# Side-chain substitutions in a minibinder for a WXG100 family protein

The target was a WXG100 family type VII secretion target from Streptomycetaceae: MTSDYMSVETGALDSHARNLSDHADAVRAMRERLLSSLAALGSPWGEGDAYATSFAQWYKPASEKLMDSLQGIADQIGQTHQAVNQASENYKINAAAAE

The starting design was a 78-residue minibinder: MSRRVRREIEKLERLNRKHDEVYDELMESFEEILEQLHDEIDKEEMKEIVEEAFDENRRIYRRAFLWRVKKLKEEDAQ

Predicted starting complex, target first:
Amino acid sequence: MTSDYMSVETGALDSHARNLSDHADAVRAMRERLLSSLAALGSPWGEGDAYATSFAQWYKPASEKLMDSLQGIADQIGQTHQAVNQASENYKINAAAAE
Amino acid sequence: MSRRVRREIEKLERLNRKHDEVYDELMESFEEILEQLHDEIDKEEMKEIVEEAFDENRRIYRRAFLWRVKKLKEEDAQ
Repeated sequence: MTSDYMSVETGALDSHARNLSDHADAVRAMRERLLSSLAALGSPWGEGDAYATSFAQWYKPASEKLMDSLQGIADQIGQTHQAVNQASENYKINAAAAE
Repeated sequence: MSRRVRREIEKLERLNRKHDEVYDELMESFEEILEQLHDEIDKEEMKEIVEEAFDENRRIYRRAFLWRVKKLKEEDAQ
């Protein structure tokens, strides 16, 4: 059971890592869909006038902050993915050394 | 209020609704992703970050929309 426990632990870590990678990619895809959807709306308020200038001052930075937040979340999931990969490798190294 | 200005305001209202719909769809998709994440991820923190950013964007977009409506009405009165 000890070797089964180590195999199960490593397998669970590897499965968890794949799950995290898939979801980091899903958040990045969602961010790209949002960017595309907002671009399709365009600048319906006009361009080159006082309103368009005010719109750029207010909305564009907030929209960019949202895009950055989504990217940051994807990065956090990806950093957790790297940590899980490191733990899985450590188990494999320790198991090999105990041989 | 002139027919032209009323039509322009109606166009802006439709665009504001479409903008809201984009964020509603995004939030629904994001919640589905959160439900699938492993419990070691702080899902509540991630949800709060996105919700606050959504609310900020919707507030600013609505503020810009209301400003444009106000300016159209002012120009029409002059």

The site was a largely hydrophobic helical surface, including target Met30, Leu34, Tyr59, Leu66 and Ile73, together with a loop bearing Pro44, Trp45 and Asp49. The binder laid two helices along it, and the loop joining them sat near target His16 and His23. All structures were computed rather than measured, as was each verdict on whether binding rose, fell or held.

1. When I60Q/Y61T/A64I was introduced into the binder, predicted binding to the target weakened. These second-helix positions had rested against the target aromatics Trp45, Phe55, Trp58 and Tyr59, and the variant could not be placed reliably. Polar residues may have suited that surface poorly, or isoleucine may have crowded it, but the effects could not be separated. The starting design remained the running best.

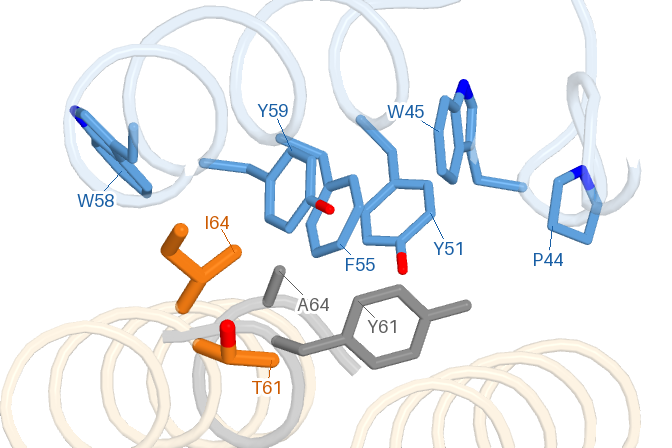
A64I and Y61T near target Trp45, Phe55, Trp58 and Tyr59, with old side chains in gray, new ones in orange and target residues in blue. In every panel, a dashed line is a polar contact in that particular model; some don't hold up in repeat predictions, and the text doesn't count them.

2. Against the target, R63L made for an essentially unchanged binder in the prediction. The second-helix arginine had grazed target Trp58, and leucine only grazed Phe55, suggesting a peripheral position. Binder Lys71 gained a hydrogen bond to target Tyr51, but the substitution was not kept.

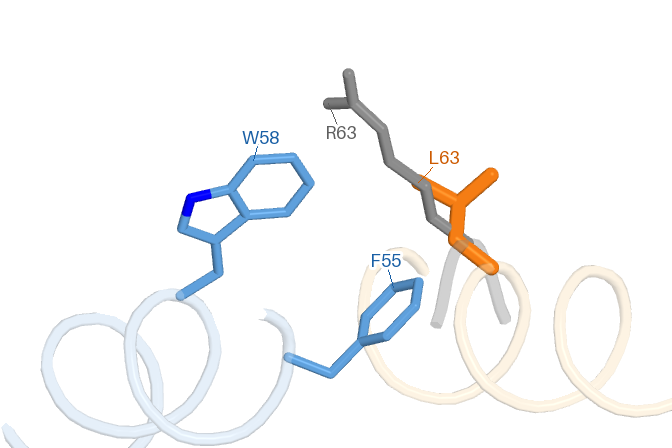
R63L beside target Phe55 and Trp58.

3. In the R68F variant, the predicted association with the target was far weaker than in the running best. Arg68, in the binder's second helix, had formed a salt bridge with target Asp49 and leaned on Tyr51. Phenylalanine cannot pair with a carboxylate, which may explain why no dependable binding mode emerged. It was set aside.

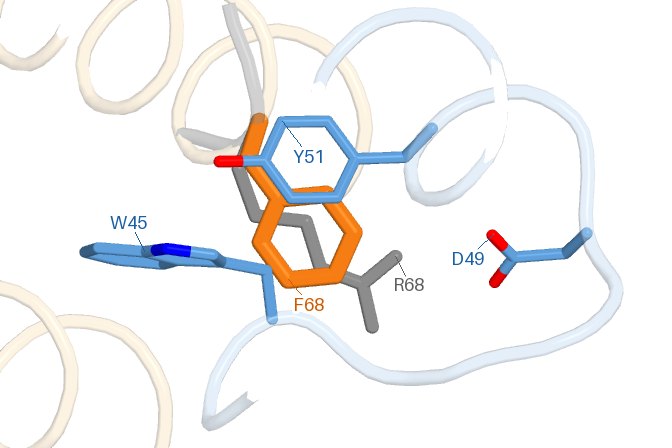
R68F, overlaid on the earlier design's pose, with target Trp45, Asp49 and Tyr51.

4. Under R68A, computed affinity for the target went down sharply. Again the placement was uncertain, and the variant was dropped. Alanine offered no charge for target Asp49 and presumably too little reach for Tyr51.

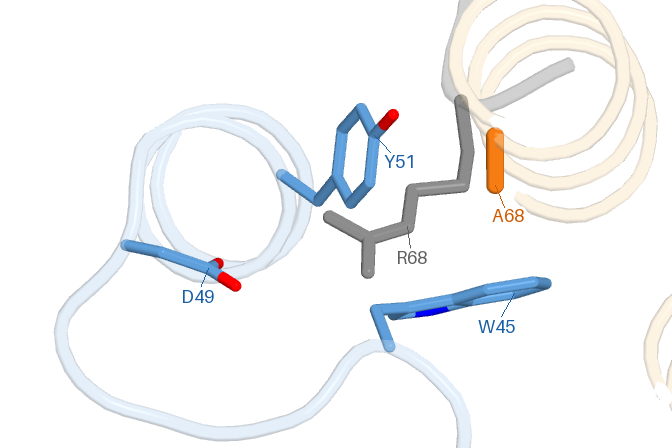
R68A near target Trp45, Asp49 and Tyr51.

5. With R68M in the binder, binding was predicted to weaken greatly. Methionine is long and flexible, yet it too gave no trustworthy complex. Since aromatic, small and flexible replacements all fared badly, the charged, hydrogen-bonding tip of binder Arg68 probably mattered. Arginine stayed.

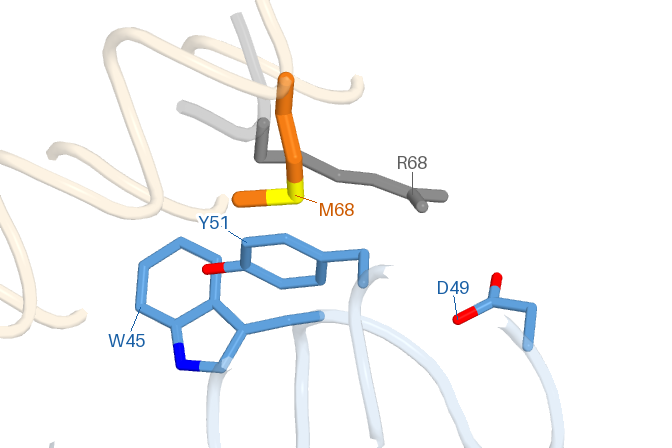
R68M, superposed on the earlier design's pose, with target Trp45, Asp49 and Tyr51.

6. Against the target, F54A made for a better predicted binder. The second-helix phenylalanine had pressed on target Leu66, which alanine scarcely reached, while binder Val50 gained contact with target Leu70. Removing the ring may have let the neighboring helical turn settle closer. This variant became the running best.

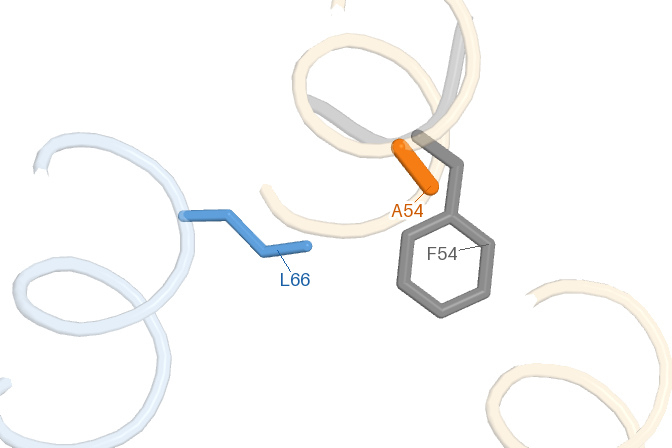
F54A beside target Leu66.

7. In the L37K variant, modelled binding was weaker than in the running best. Leu37, in the binder's loop, had nestled against target His23 and Ile77, whereas lysine merely brushed His16. Binder His38 gained contacts, including a hydrogen bond to target His23, but binder Ile33 lost target Val27. The loop seemed to need a hydrophobic anchor, and leucine was retained.

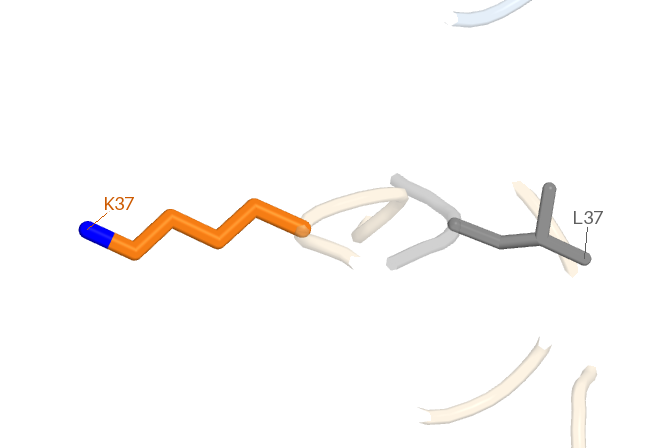
L37K, with the old binder laid onto the new pose and no target residue near enough to draw.

8. Under Y23L, predicted affinity went up. The first-helix tyrosine had hydrogen-bonded to target Tyr59 and lain against Leu66; leucine touched Leu34 and Leu66 only lightly. Binder Asn57 now bonded to target Tyr59 instead of the Ser63 backbone and met Leu66, while binder Leu26 reached target Leu70. A smaller side chain apparently let its neighbors fit better. Y23L joined F54A in the running best.

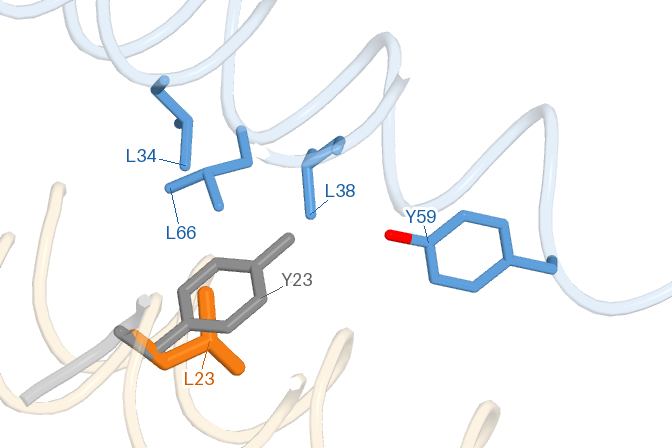
Y23L among target Leu34, Leu38, Tyr59 and Leu66.

9. When L15Q was introduced, computed binding stayed about the same. The first-helix leucine had contacted target Leu41, Pro44 and Trp45, of which glutamine kept only Pro44, and binder Leu26 lost target Leu70. The position evidently tolerated a polar residue, but the running best was unchanged.

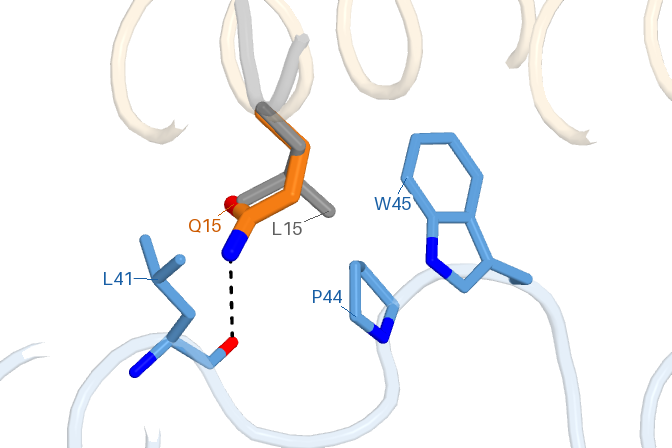
L15Q near target Leu41, Pro44 and Trp45.

10. Against the target, N57F made for a binder of similar predicted strength. This second-helix position gave up its hydrogen bond to target Tyr59 and its contact with Leu66, and the ring lay against Leu38, Tyr59, Ala62 and Ser63. New packing may have offset the lost polar interaction. Asparagine was kept.

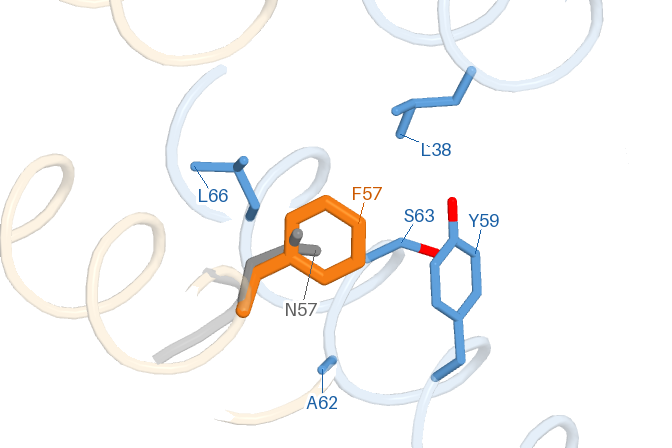
N57F among target Leu38, Tyr59, Ala62, Ser63 and Leu66.

11. In the L15Q/L26A/A64G variant, binding was expected to be about as strong as in the running best. Binder Gln15 hydrogen-bonded to the backbone of target Leu41 and Gly42. Shortening binder Leu26 preserved contact with target Leu34 but lost Met30, Leu66 and Leu70. Binder Ala64 had sat against target Phe55 and Trp58, whereas glycine only skimmed Pro44, Trp45 and Phe55. Gains and losses may have cancelled, and the combination was not adopted.

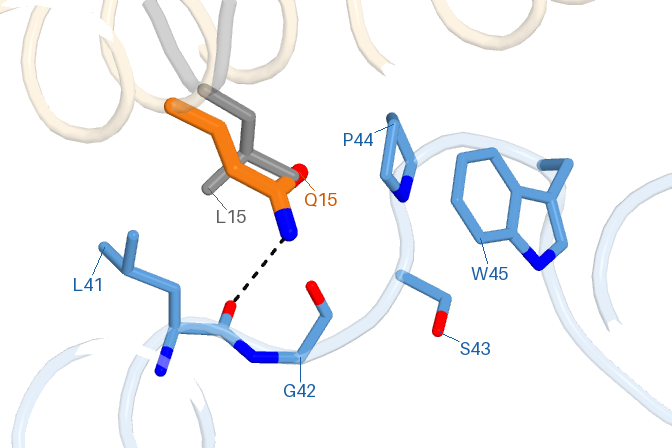
L15Q beside the target segment from Leu41 to Trp45.

12. Under L23V/S29N/Y61F, modelled affinity went down. Binder Val23 made no lasting target contact, Asn29 settled against target Met30, and binder Phe61 kept tyrosine's partners, target Trp45, Phe55 and Tyr59. These modest differences did not clearly explain the decline or single out a substitution. None was carried forward.

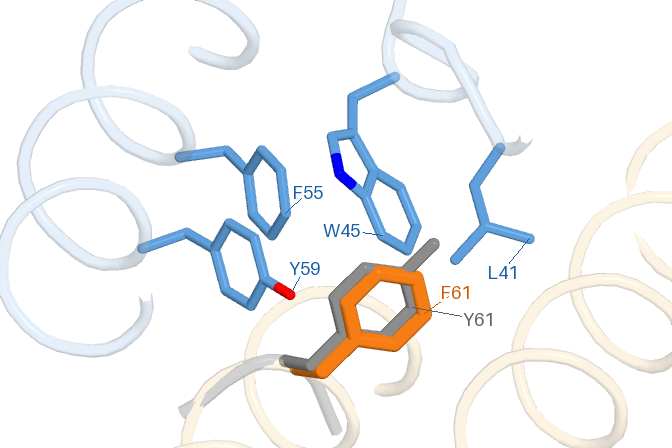
Y61F among target Leu41, Trp45, Phe55 and Tyr59.

13. When F30T was introduced, predicted binding stayed about level. The first-helix ring had covered target Met30 and Ile73, which threonine barely reached. Binder Ser29 gained contact with target Met30, and binder Ile41 shifted from target Leu20 to Ile77. An aromatic ring therefore seemed dispensable here, although threonine was not taken up.

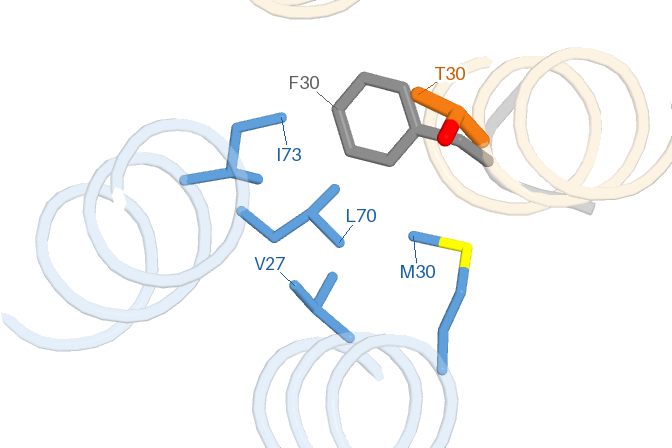
F30T near target Val27, Met30, Leu70 and Ile73.

14. Against the target, E56R made for a binder computed to be much the same. The second-helix glutamate had formed a salt bridge with target Lys65, while arginine found no stable partner. That bridge probably contributed little, as is common for ion pairs exposed to water. The running best stood.

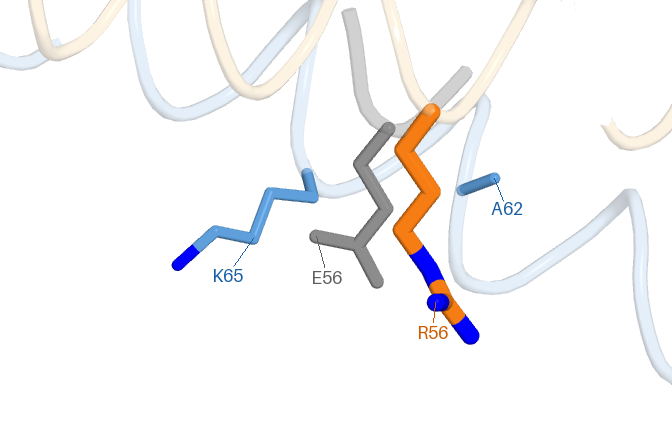
E56R beside target Ala62 and Lys65.

15. In the L12I variant, predicted binding was about as strong as in the running best. The first-helix leucine had rested on target Trp45, whereas isoleucine just touched Pro44. Gains elsewhere, including a hydrogen bond from binder Asn57 to the target Ser63 backbone, may have compensated. Leucine remained.

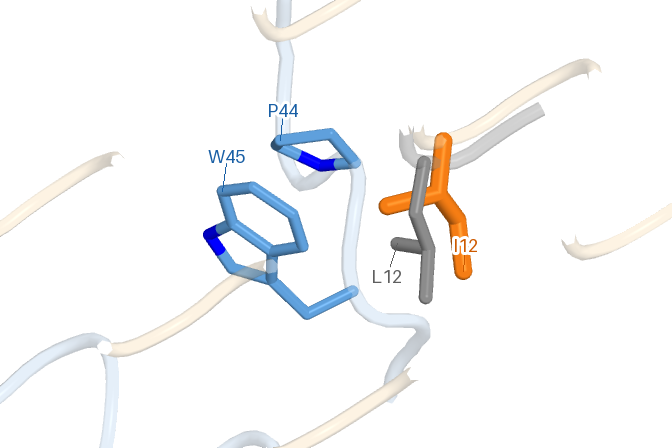
L12I near target Pro44 and Trp45.

16. Under L15Q/F30L/A64G, computed affinity went up. Binder Gln15 traded packing against target Leu41 and Trp45 for a hydrogen bond to the Leu41 backbone. Binder Leu30 held target Met30 and Ile73 with less bulk than phenylalanine, and binder Gly64 touched the target only lightly where alanine had packed. Binder Ser29, Ile41 and Val50 gained target Met30, Ile77 and Ser69, respectively, though other contacts lapsed. Comparison with trial 11 suggested that keeping binder Leu26, introducing Leu30, or both had helped, but no substitution could be credited alone. All three were carried forward.

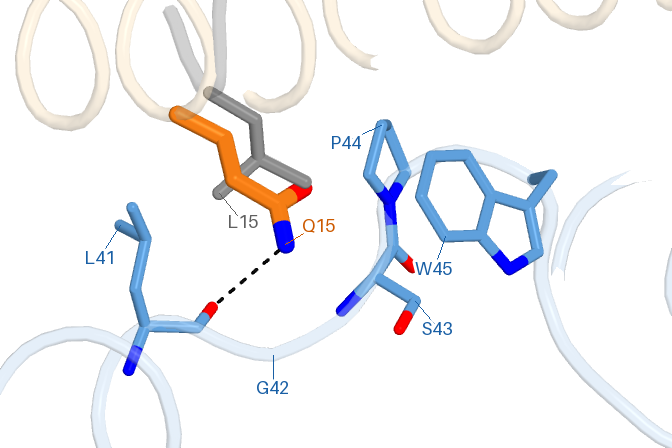
L15Q with target Leu41, Gly42, Ser43, Pro44 and Trp45.

The best design overall carried L15Q/Y23L/F30L/F54A/A64G, had a confidently modelled interface and was predicted to bind far better than the start: MSRRVRREIEKLERQNRKHDEVLDELMESLEEILEQLHDEIDKEEMKEIVEEAADENRRIYRRGFLWRVKKLKEEDAQ

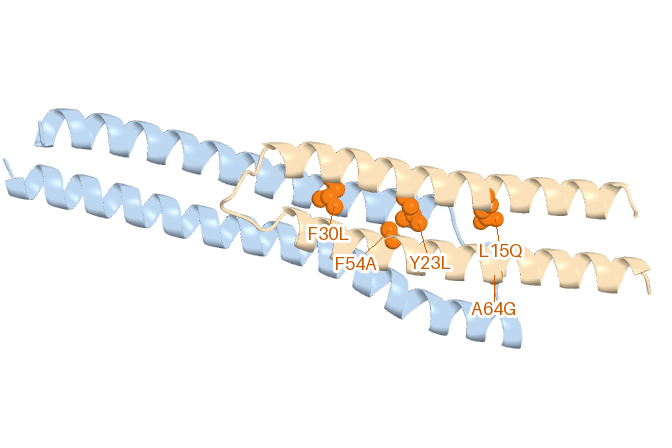
The whole final complex, with the target in pale blue, the binder in pale orange and side chains that differ from the start as orange spheres.

For this target, the predictions favored a continuous hydrophobic face built from moderately sized side chains. Binder Leu26, Leu30, Ile33, Met46 and Val50 covered the region around target Met30, Leu70 and Ile73, while binder Leu37 anchored the loop against target His23 and Ile77. Binder Ile60, Tyr61 and Trp67 met the target's aromatic patch. Near target Leu66, less bulk was preferred, with leucine at binder position 23 and alanine at 54 outranking aromatic residues.

Among polar positions, the predictions most strongly favored arginine at binder position 68. In the final model it lay against target Pro44 and Trp45 without the Asp49 salt bridge, so that pairing may not be its whole role. Binder Gln15, His19 and Asn57 supplied hydrogen bonds to the target backbone or Tyr59, although positions 15 and 57 also accepted hydrophobic residues and position 56 tolerated charge reversal. The predictions argued against nonpolar replacements for binder Arg68, lysine at 37, the original rings at 23 and 54, and the combinations I60Q/Y61T/A64I and L23V/S29N/Y61F.